Scientist: The target is the YCII-related domain-containing protein from Ktedonobacteria.
Target sequence: MFDIPENMIVYYLRLLKRGPNWTPEETPELEQLQSAHLAYGQKLRAEGKLIINGPLIDNGYLRGCGIFRTASLEEAQALSDADPAVQAGRLVSEVHPWMTFKGIFPD
Starting binder sequence: SKYYFSDILSKIIFKLIIAAYIYEYGRENIQKDPELVEKIKKILREYFKYFASWSDETIDELVDKYIYN

Predicted starting complex, target first:
Amino acid sequence: MFDIPENMIVYYLRLLKRGPNWTPEETPELEQLQSAHLAYGQKLRAEGKLIINGPLIDNGYLRGCGIFRTASLEEAQALSDADPAVQAGRLVSEVHPWMTFKGIFPD
Amino acid sequence: SKYYFSDILSKIIFKLIIAAYIYEYGRENIQKDPELVEKIKKILREYFKYFASWSDETIDELVDKYIYN
Repeated sequence: MFDIPENMIVYYLRLLKRGPNWTPEETPELEQLQSAHLAYGQKLRAEGKLIINGPLIDNGYLRGCGIFRTASLEEAQALSDADPAVQAGRLVSEVHPWMTFKGIFPD
Repeated sequence: SKYYFSDILSKIIFKLIIAAYIYEYGRENIQKDPELVEKIKKILREYFKYFASWSDETIDELVDKYIYN
């Protein structure tokens, strides 16, 4: 734990990368997994745990990103690991503490 | 090395902040509201000058790109 200036806040940046089970194909099973992945993100946003998320569409190593608003890195990591796409090995997640200005996001 | 990872991270953070504003207000509403566009630019100039050493011109161009394109 480190000191947080009064005008700053810590969020947790999630990066999603291609996982060991990633494939370029589109199958009904992968479409169902994608739907579950998107629904999980919407659930986390409704619960206030995820401020914003979205895909990275440049066909690179990174596939998605998001910002968690959680009490701790451990909570953000656990939520990110519970993502159906991460559980299936289609994606791999890493989570980083990110210090920024209070008020950087809209109310 | 340092700048490579920092540059990628900065671009991701920039996109996430813009996406949060688009989600909150709607792209069309932002496009119609020059005061809101200027507010977004001011917030992003403050952050990215501090943490990424981006110029105001770079920040303004990227905001315009994501809002109007």
Everything said here about structure or binding is a computed prediction, not a laboratory result. Take the mutant with E24Q on the binder's helix 1 and I43L on its helix 3. Does it show enhanced predicted affinity over the incumbent, which for now is the starting design?

Colleague: No, diminished, according to the predictions, so the starting design stays. Binder residue E24 rests against P106 in the target's C-terminal loop, and Q24 still does, without the negative charge. The visible change is at 43: I43 packs against target I104, while L43 only comes near F101 and G103. Losing that contact may matter, but the two replacements came together and can't be separated.

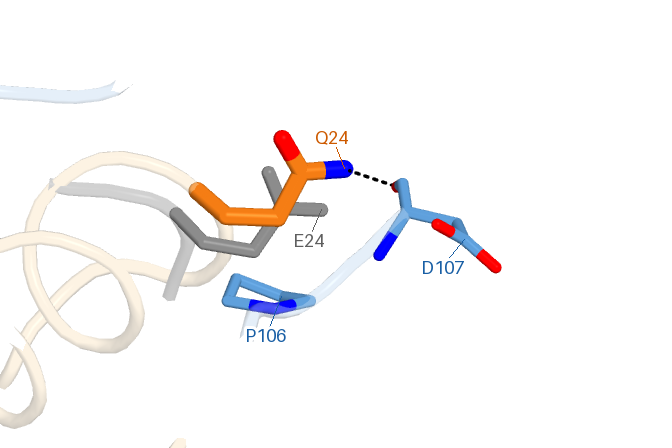
Close-up of E24Q near target residues P106 and D107, with the old side chain in gray, the new one in orange and the target in blue. Each close-up shows one of several predicted models, with close polar atoms joined by dashes; the text goes by what most predictions agree on, which may be fewer bonds.

Scientist: Next, L9I on helix 1 with I30V on helix 2. Rank this mutant against the incumbent: which is predicted to bind more strongly?

Colleague: The mutant appears stronger in the predictions, so L9I and I30V are both carried forward. The contacts explain little of it. L9 sits at the edge of the interface, close to target L13, and I9 lies near both L13 and L15. Position 30 has no steady contact before or after. Elsewhere, L16 picks up N53, Y23 picks up I52, and Y47 gains an H-bond to the backbone of M99, while Y50 loses F101.

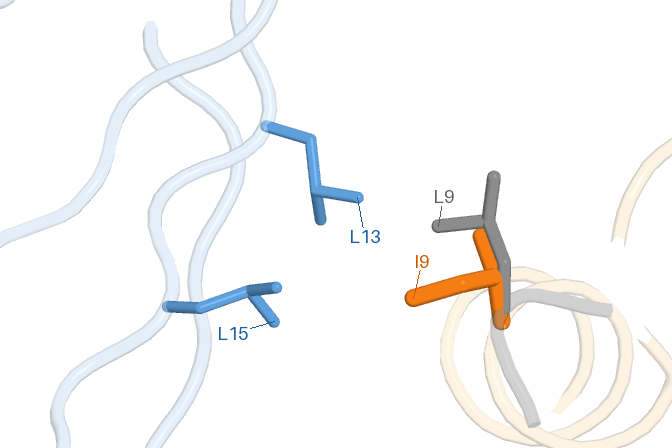
Close-up of L9I beside target residues L13 and L15.

Scientist: Now I17V and A20I, both on helix 1. How should this mutant be ranked against the incumbent?

Colleague: Far below it, by prediction, so neither replacement is kept. In the incumbent, I17 packs against target W98, I104 and F105, and A20 sits against I52, F105 and P106. With the mutant, the model can't settle on a way for the binder to sit, so there are no new contacts to read. One plausible reason is size: V17 fills less space, and I20 puts a bulkier side chain where a small alanine lay against the target. Which of them does the harm is unknown.

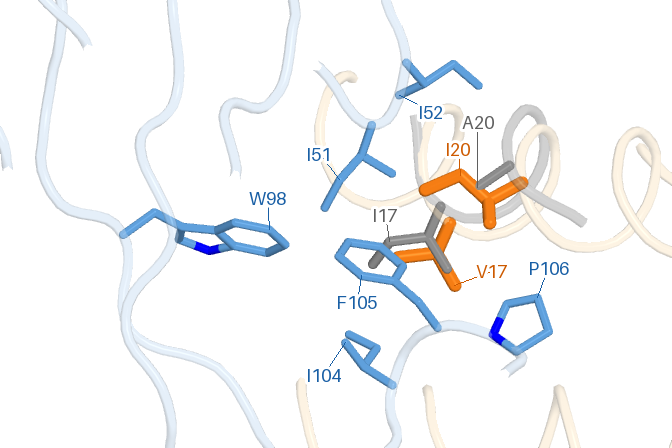
Close-up of A20I and I17V with target residues I51, I52, W98, I104, F105 and P106.

Scientist: Y3F, in the loop before helix 1, comes with I13V on that helix. Should I expect them to leave predicted binding intact, or change it?

Colleague: Change it, for the worse, so the incumbent stands. Y3 touches target M99, and F3 holds no lasting contact. I13 packs against L13 and W98 of the target, while V13 keeps only W98. Y47 also loses its H-bond to the M99 backbone. Valine is smaller than isoleucine, which may be why L13 is no longer reached, but the predicted loss belongs to the pair.

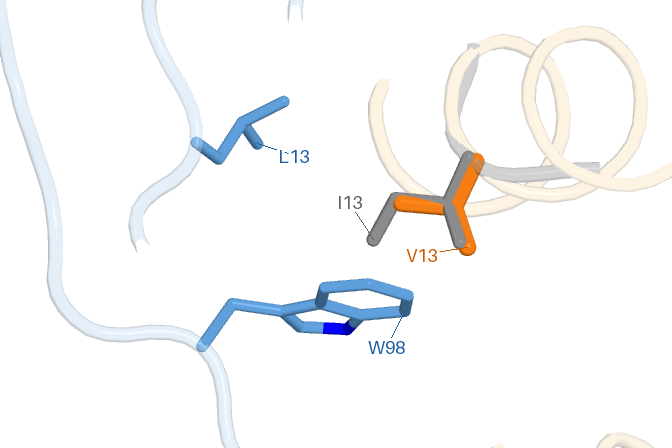
Close-up of I13V beside target residues L13 and W98.

Scientist: The next mutant has three replacements: F5M in the first loop, L16W on helix 1 and Y47W on helix 3. How would you describe their impact on predicted binding?

Colleague: Strongly negative, most likely, and none is adopted. In the incumbent, F5 lies on target W98. L16 is buried among I52, N53, C65, G66 and I67. Y47 contacts W98, T100, F101 and I104, with H-bonds to W98 and to the M99 backbone. The mutant yields no dependable placement, so what replaces those contacts can't be said. Tryptophan is much larger than leucine, and at 16 it may simply not fit, though three changes share the blame.

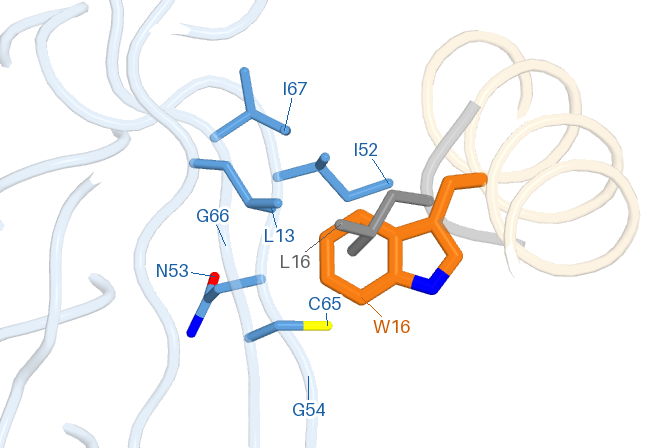
Close-up of L16W with target residues L13, I52, N53, G54, C65, G66 and I67.

Scientist: Back on helix 1, consider A20G with its neighbor Y21F. Does this mutant show enhanced predicted affinity over the incumbent?

Colleague: No, greatly diminished in the predictions, and the incumbent is unchanged. A20 packs against target I52, F105 and P106. Y21 lies on F105 and P106 and makes an H-bond to the backbone of I104. Again the modelled complex is too uncertain to interpret. Phenylalanine keeps the ring but has no hydroxyl, so that H-bond can't form, which is a likely part of the problem. Glycine also removes what little side chain A20 had, and the two effects aren't separated.

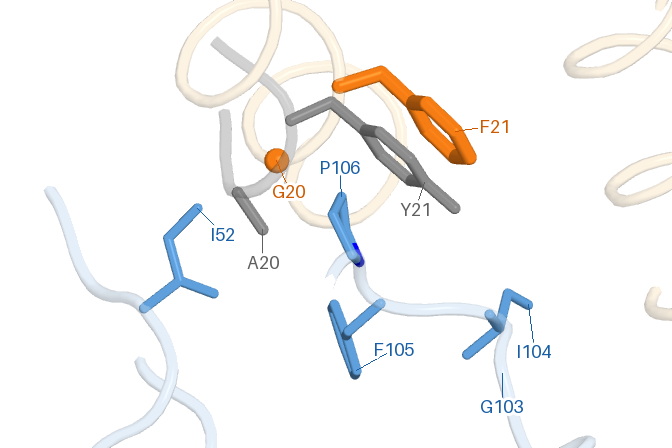
Close-up of Y21F and A20G with target residues I52, G103, I104, F105 and P106.

Scientist: Another triple: F5V, L16I and Y47N. Rank it against the incumbent: which is predicted to bind the target more strongly?

Colleague: The incumbent, so all three are dropped. V5 loses F5's contact with target W98. I16 keeps I52, C65, G66 and I67 but gives up N53. N47 makes an H-bond to T100 and still packs against I104, but loses W98, F101 and the M99 backbone. Y21, Y50 and F51 gain some contacts, and A19 loses I52. Leucine and isoleucine are equally greasy but differently shaped, so the predicted drop may partly reflect a poorer fit at 16. The trio leaves that open.

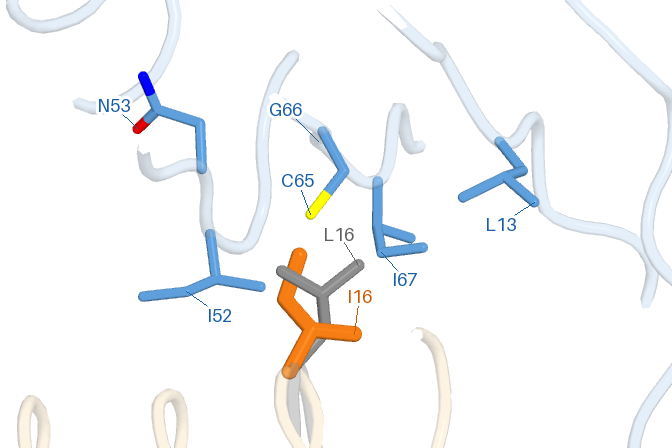
Close-up of L16I with target residues L13, I52, N53, C65, G66 and I67.

Scientist: Now Y3E in the first loop and Y47S on helix 3. How should this mutant be ranked against the incumbent?

Colleague: Level with it, as predicted, so the incumbent stays. That is surprising from the contacts alone. E3 loses Y3's touch on target M99, and S47 gives up both of Y47's H-bonds, leaving only loose proximity to T100, F101 and I104. Meanwhile Y50 gains F101, F51 gains T100 and I9 gains L15, though Y25 loses P106. Those neighbors may make up for the smaller side chain at 47.

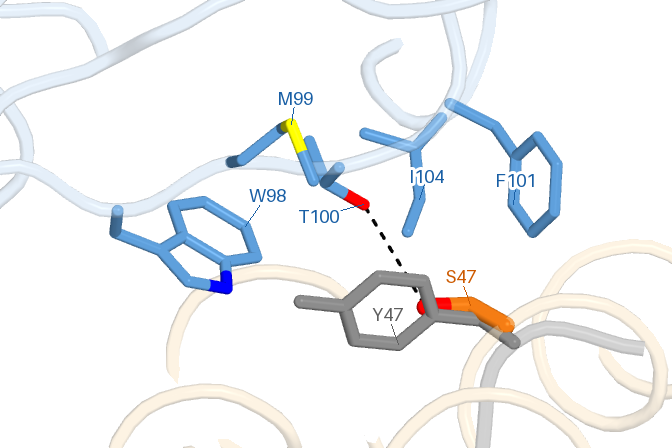
Close-up of Y47S with target residues W98, M99, T100, F101 and I104.

Scientist: Y23E on helix 1 joins Y47I on helix 3. Should I expect predicted binding to stay intact, or change?

Colleague: Change, for the better, so Y23E and Y47I both enter the incumbent. Y23 packs against target R45 and I52. E23 keeps I52 and forms a salt bridge with R45, a sensible pairing of opposite charges. I47 retains only I104 from Y47's broad set of contacts, but Y50 now reaches M8 and F101, and Y21 packs on I104. I17 loses I104 and Y25 loses P106. The salt bridge is a reasonable explanation for the predicted gain, though not an isolated one.

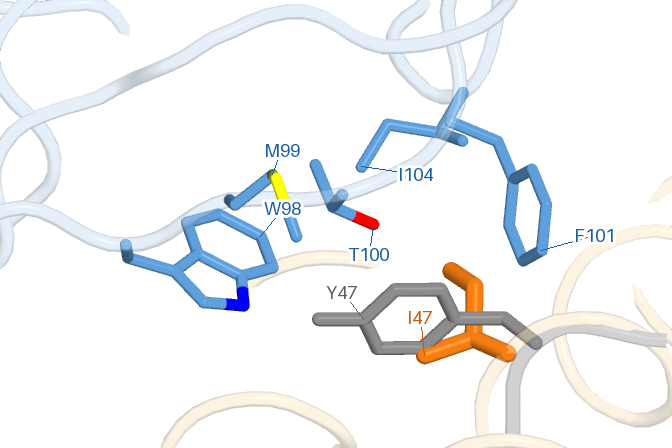
Close-up of Y47I with target residues W98, M99, T100, F101 and I104.

Scientist: Three replacements on helix 3: I43L, I47A and F51S. How would you describe their impact on predicted binding?

Colleague: Negligible, most likely, so the incumbent is kept. L43 moves from target I104 to F101. A47 merely sits near T100, F101 and I104. S51 loses everything F51 held: M8, M99, T100 and F101. Y50 also loses M8 and F101, while I17 regains I104. So much lost contact with so little predicted cost suggests that this end of helix 3 contributes less than its contacts imply, but the contacts don't say why.

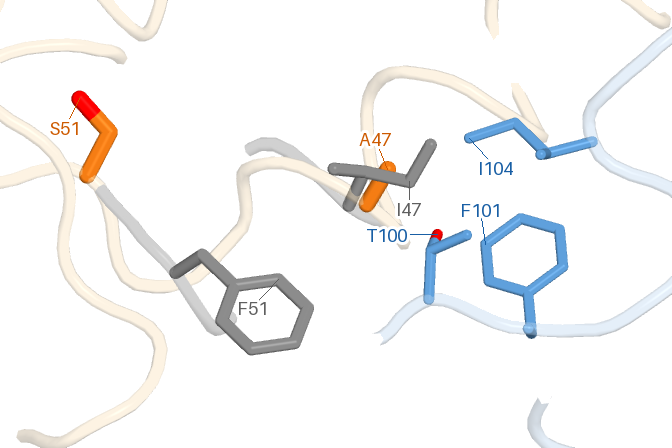
Close-up of F51S and I47A with target residues T100, F101 and I104, the old binder laid onto the new pose.

Scientist: L16H on helix 1 is paired with E46I on helix 3. Does this mutant show enhanced predicted affinity over the incumbent?

Colleague: No, severely diminished by prediction, and neither replacement is carried on. L16 is surrounded by target I52, C65, G66 and I67, and E46 lies against F101. The predicted arrangement falls apart, so no new contacts can be trusted. Histidine is polar where leucine was greasy, a likely mismatch for that pocket, but E46I changed at the same time.

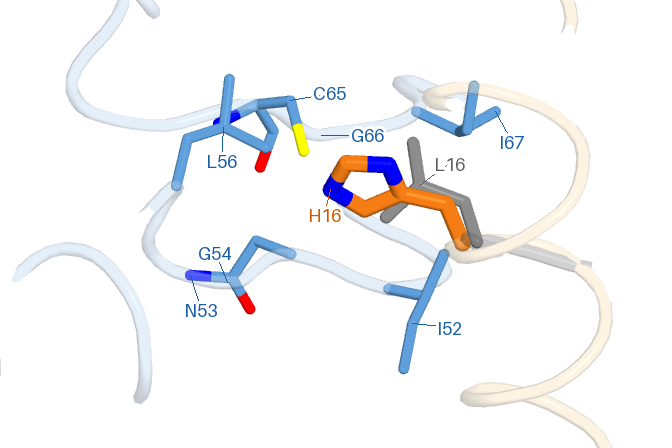
Close-up of L16H with target residues I52, N53, G54, L56, C65, G66 and I67, the variant laid onto the earlier design's pose.

Scientist: Next come F5Q in the first loop, E24H on helix 1 and T58E on helix 4. Rank this mutant against the incumbent: which is predicted to bind more strongly?

Colleague: The mutant appears stronger in the predictions, so F5Q, E24H and T58E all join the incumbent. Q5 gives up F5's contact with target W98, and position 58 has no steady contact either way. The gain in contact is at 24: E24 touches only P106, while H24 packs against P106 and D107. Swapping an acidic side chain for histidine next to acidic D107 may ease repulsion, but the predicted benefit belongs to all three.

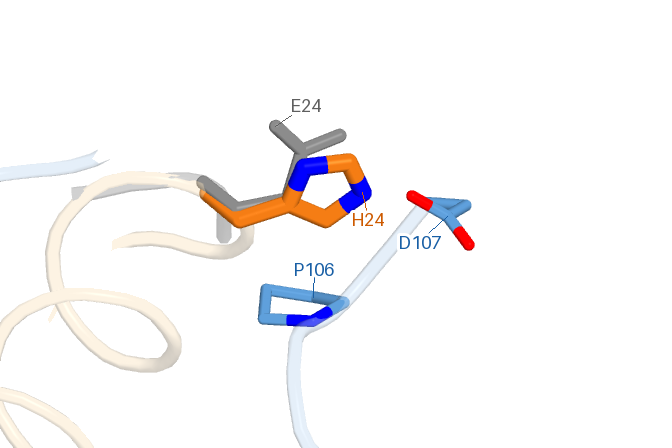
Close-up of E24H beside target residues P106 and D107.

Scientist: On helix 3, I43W and F51L. How should this mutant be ranked against the incumbent?

Colleague: Below it, by prediction, so the incumbent remains. W43 looks good locally: it packs against target F101, G103 and I104 and makes an H-bond to the G103 backbone, where I43 had only I104. But L51 loses F51's contacts with M8, T100 and F101, and Y50 loses M8 and F101. The bulky tryptophan may gain its contacts at its neighbors' expense, though F51L could contribute too.

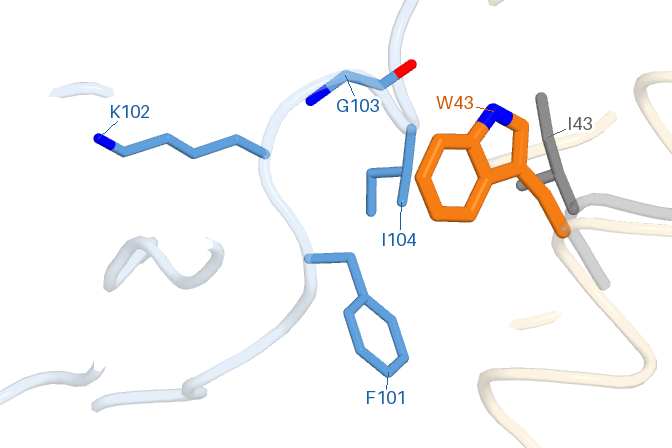
Close-up of I43W with target residues F101, K102, G103 and I104.

Scientist: A19T on helix 1 and F51Y on helix 3. Should I expect predicted binding to stay intact, or change?

Colleague: Stay intact, so the incumbent isn't replaced. T19 keeps A19's contact with target I52. Y51 loses F51's contacts with M8, T100 and F101. On helix 1, I13 loses L13, I17 loses W98 and E23 loses I52. The contacts would suggest a decline, and they don't explain why none is predicted.

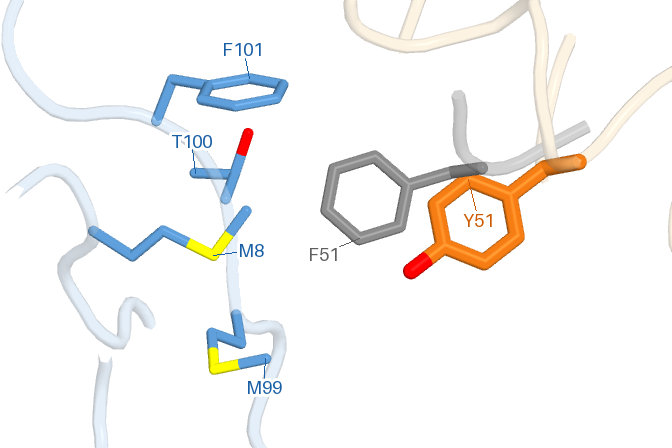
Close-up of F51Y with target residues M8, M99, T100 and F101.

Scientist: L16N and Y21L, both on helix 1. How would you describe their impact on predicted binding?

Colleague: Strongly negative, most likely, so both are set aside. L16 packs among target I52, N53, C65, G66 and I67. Y21 packs against I104, F105 and P106, with its H-bond to the I104 backbone. No reliable pose emerges for the mutant. Asparagine is polar in a largely greasy pocket, and leucine can't replace tyrosine's H-bond. Either could be responsible.

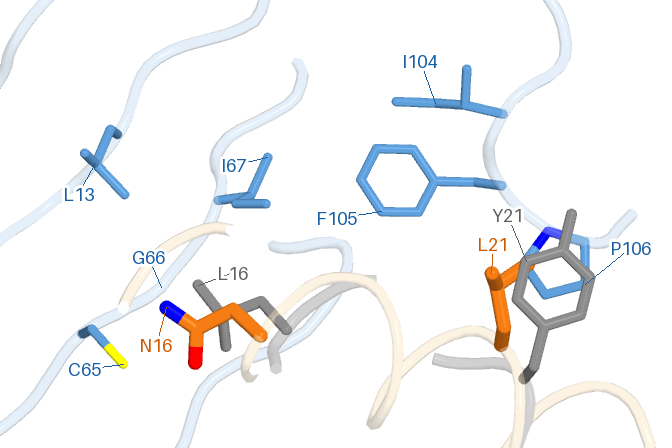
Close-up of L16N and Y21L with target residues L13, C65, G66, I67, I104, F105 and P106, the variant laid onto the earlier design's pose.

Scientist: And L16Y with E23A, also on helix 1. Does this mutant show enhanced predicted affinity over the incumbent?

Colleague: No, diminished in the predictions, so the incumbent holds. Y16 keeps target I52, N53, C65 and I67 and adds H-bonds to the backbone of G54 and C65, but loses G66. A23 can't form the salt bridge with R45 and is left merely near it. I9, I13 and I17 also lose contacts with L15, L13 and W98. The missing charge pair and the larger side chain at 16 are both plausible causes.

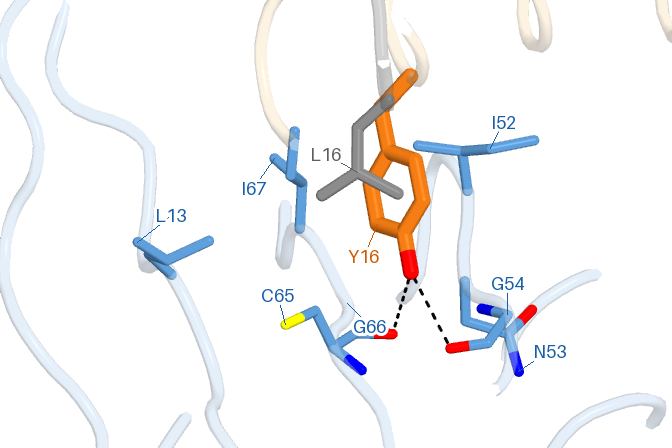
Close-up of L16Y with target residues L13, I52, N53, G54, C65, G66 and I67.

Scientist: Which design is the overall best, then?

Colleague: The incumbent formed when F5Q, E24H and T58E joined L9I, I30V, Y23E and Y47I. It is predicted to bind far more strongly than the starting design.
Final binder sequence: SKYYQSDIISKIIFKLIIAAYIEHYGRENVQKDPELVEKIKKILREIFKYFASWSDEEIDELVDKYIYN

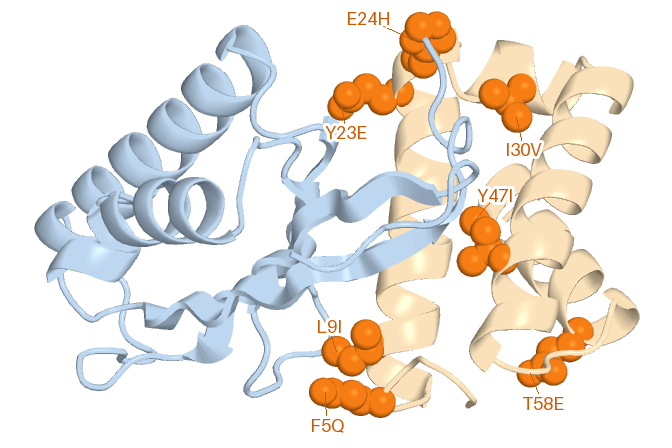
The whole final complex, with the target in pale blue, the binder in pale orange and the side chains that differ from the start as orange spheres.

Scientist: So what does this target want from a binder?

Colleague: Mostly a well-fitted helix 1. The predictions favor leucine at 16, against target I52, N53, C65, G66 and I67. Every mutant that changed it ranked lower, far lower with tryptophan, histidine or asparagine, though always alongside other replacements. They also favor isoleucine at 13 and 17, small alanine at 20, and tyrosine at 21, where both hydroxyl-free substitutes came with large predicted losses.

At the rim, they favor charge and polarity matched to the target: glutamate at 23 facing R45, and histidine at 24 beside P106 and D107. Both arrived in groups, so their individual worth is unproven.

Helix 3 is more forgiving. Isoleucine at 47 belongs to the best design, and serine or alanine there appeared in mutants that held level. Position 51 accepted serine and tyrosine without predicted loss. Isoleucine at 43 remains the safer choice, since tryptophan's extra contacts came with a lower ranking. In the first loop, aromatic contacts at 3 and 5 seem dispensable.

What to avoid, on these predictions, is a polar or oversized side chain at 16, a changed size at 20, or the loss of tyrosine's H-bond at 21. And don't judge a replacement by its number of contacts alone.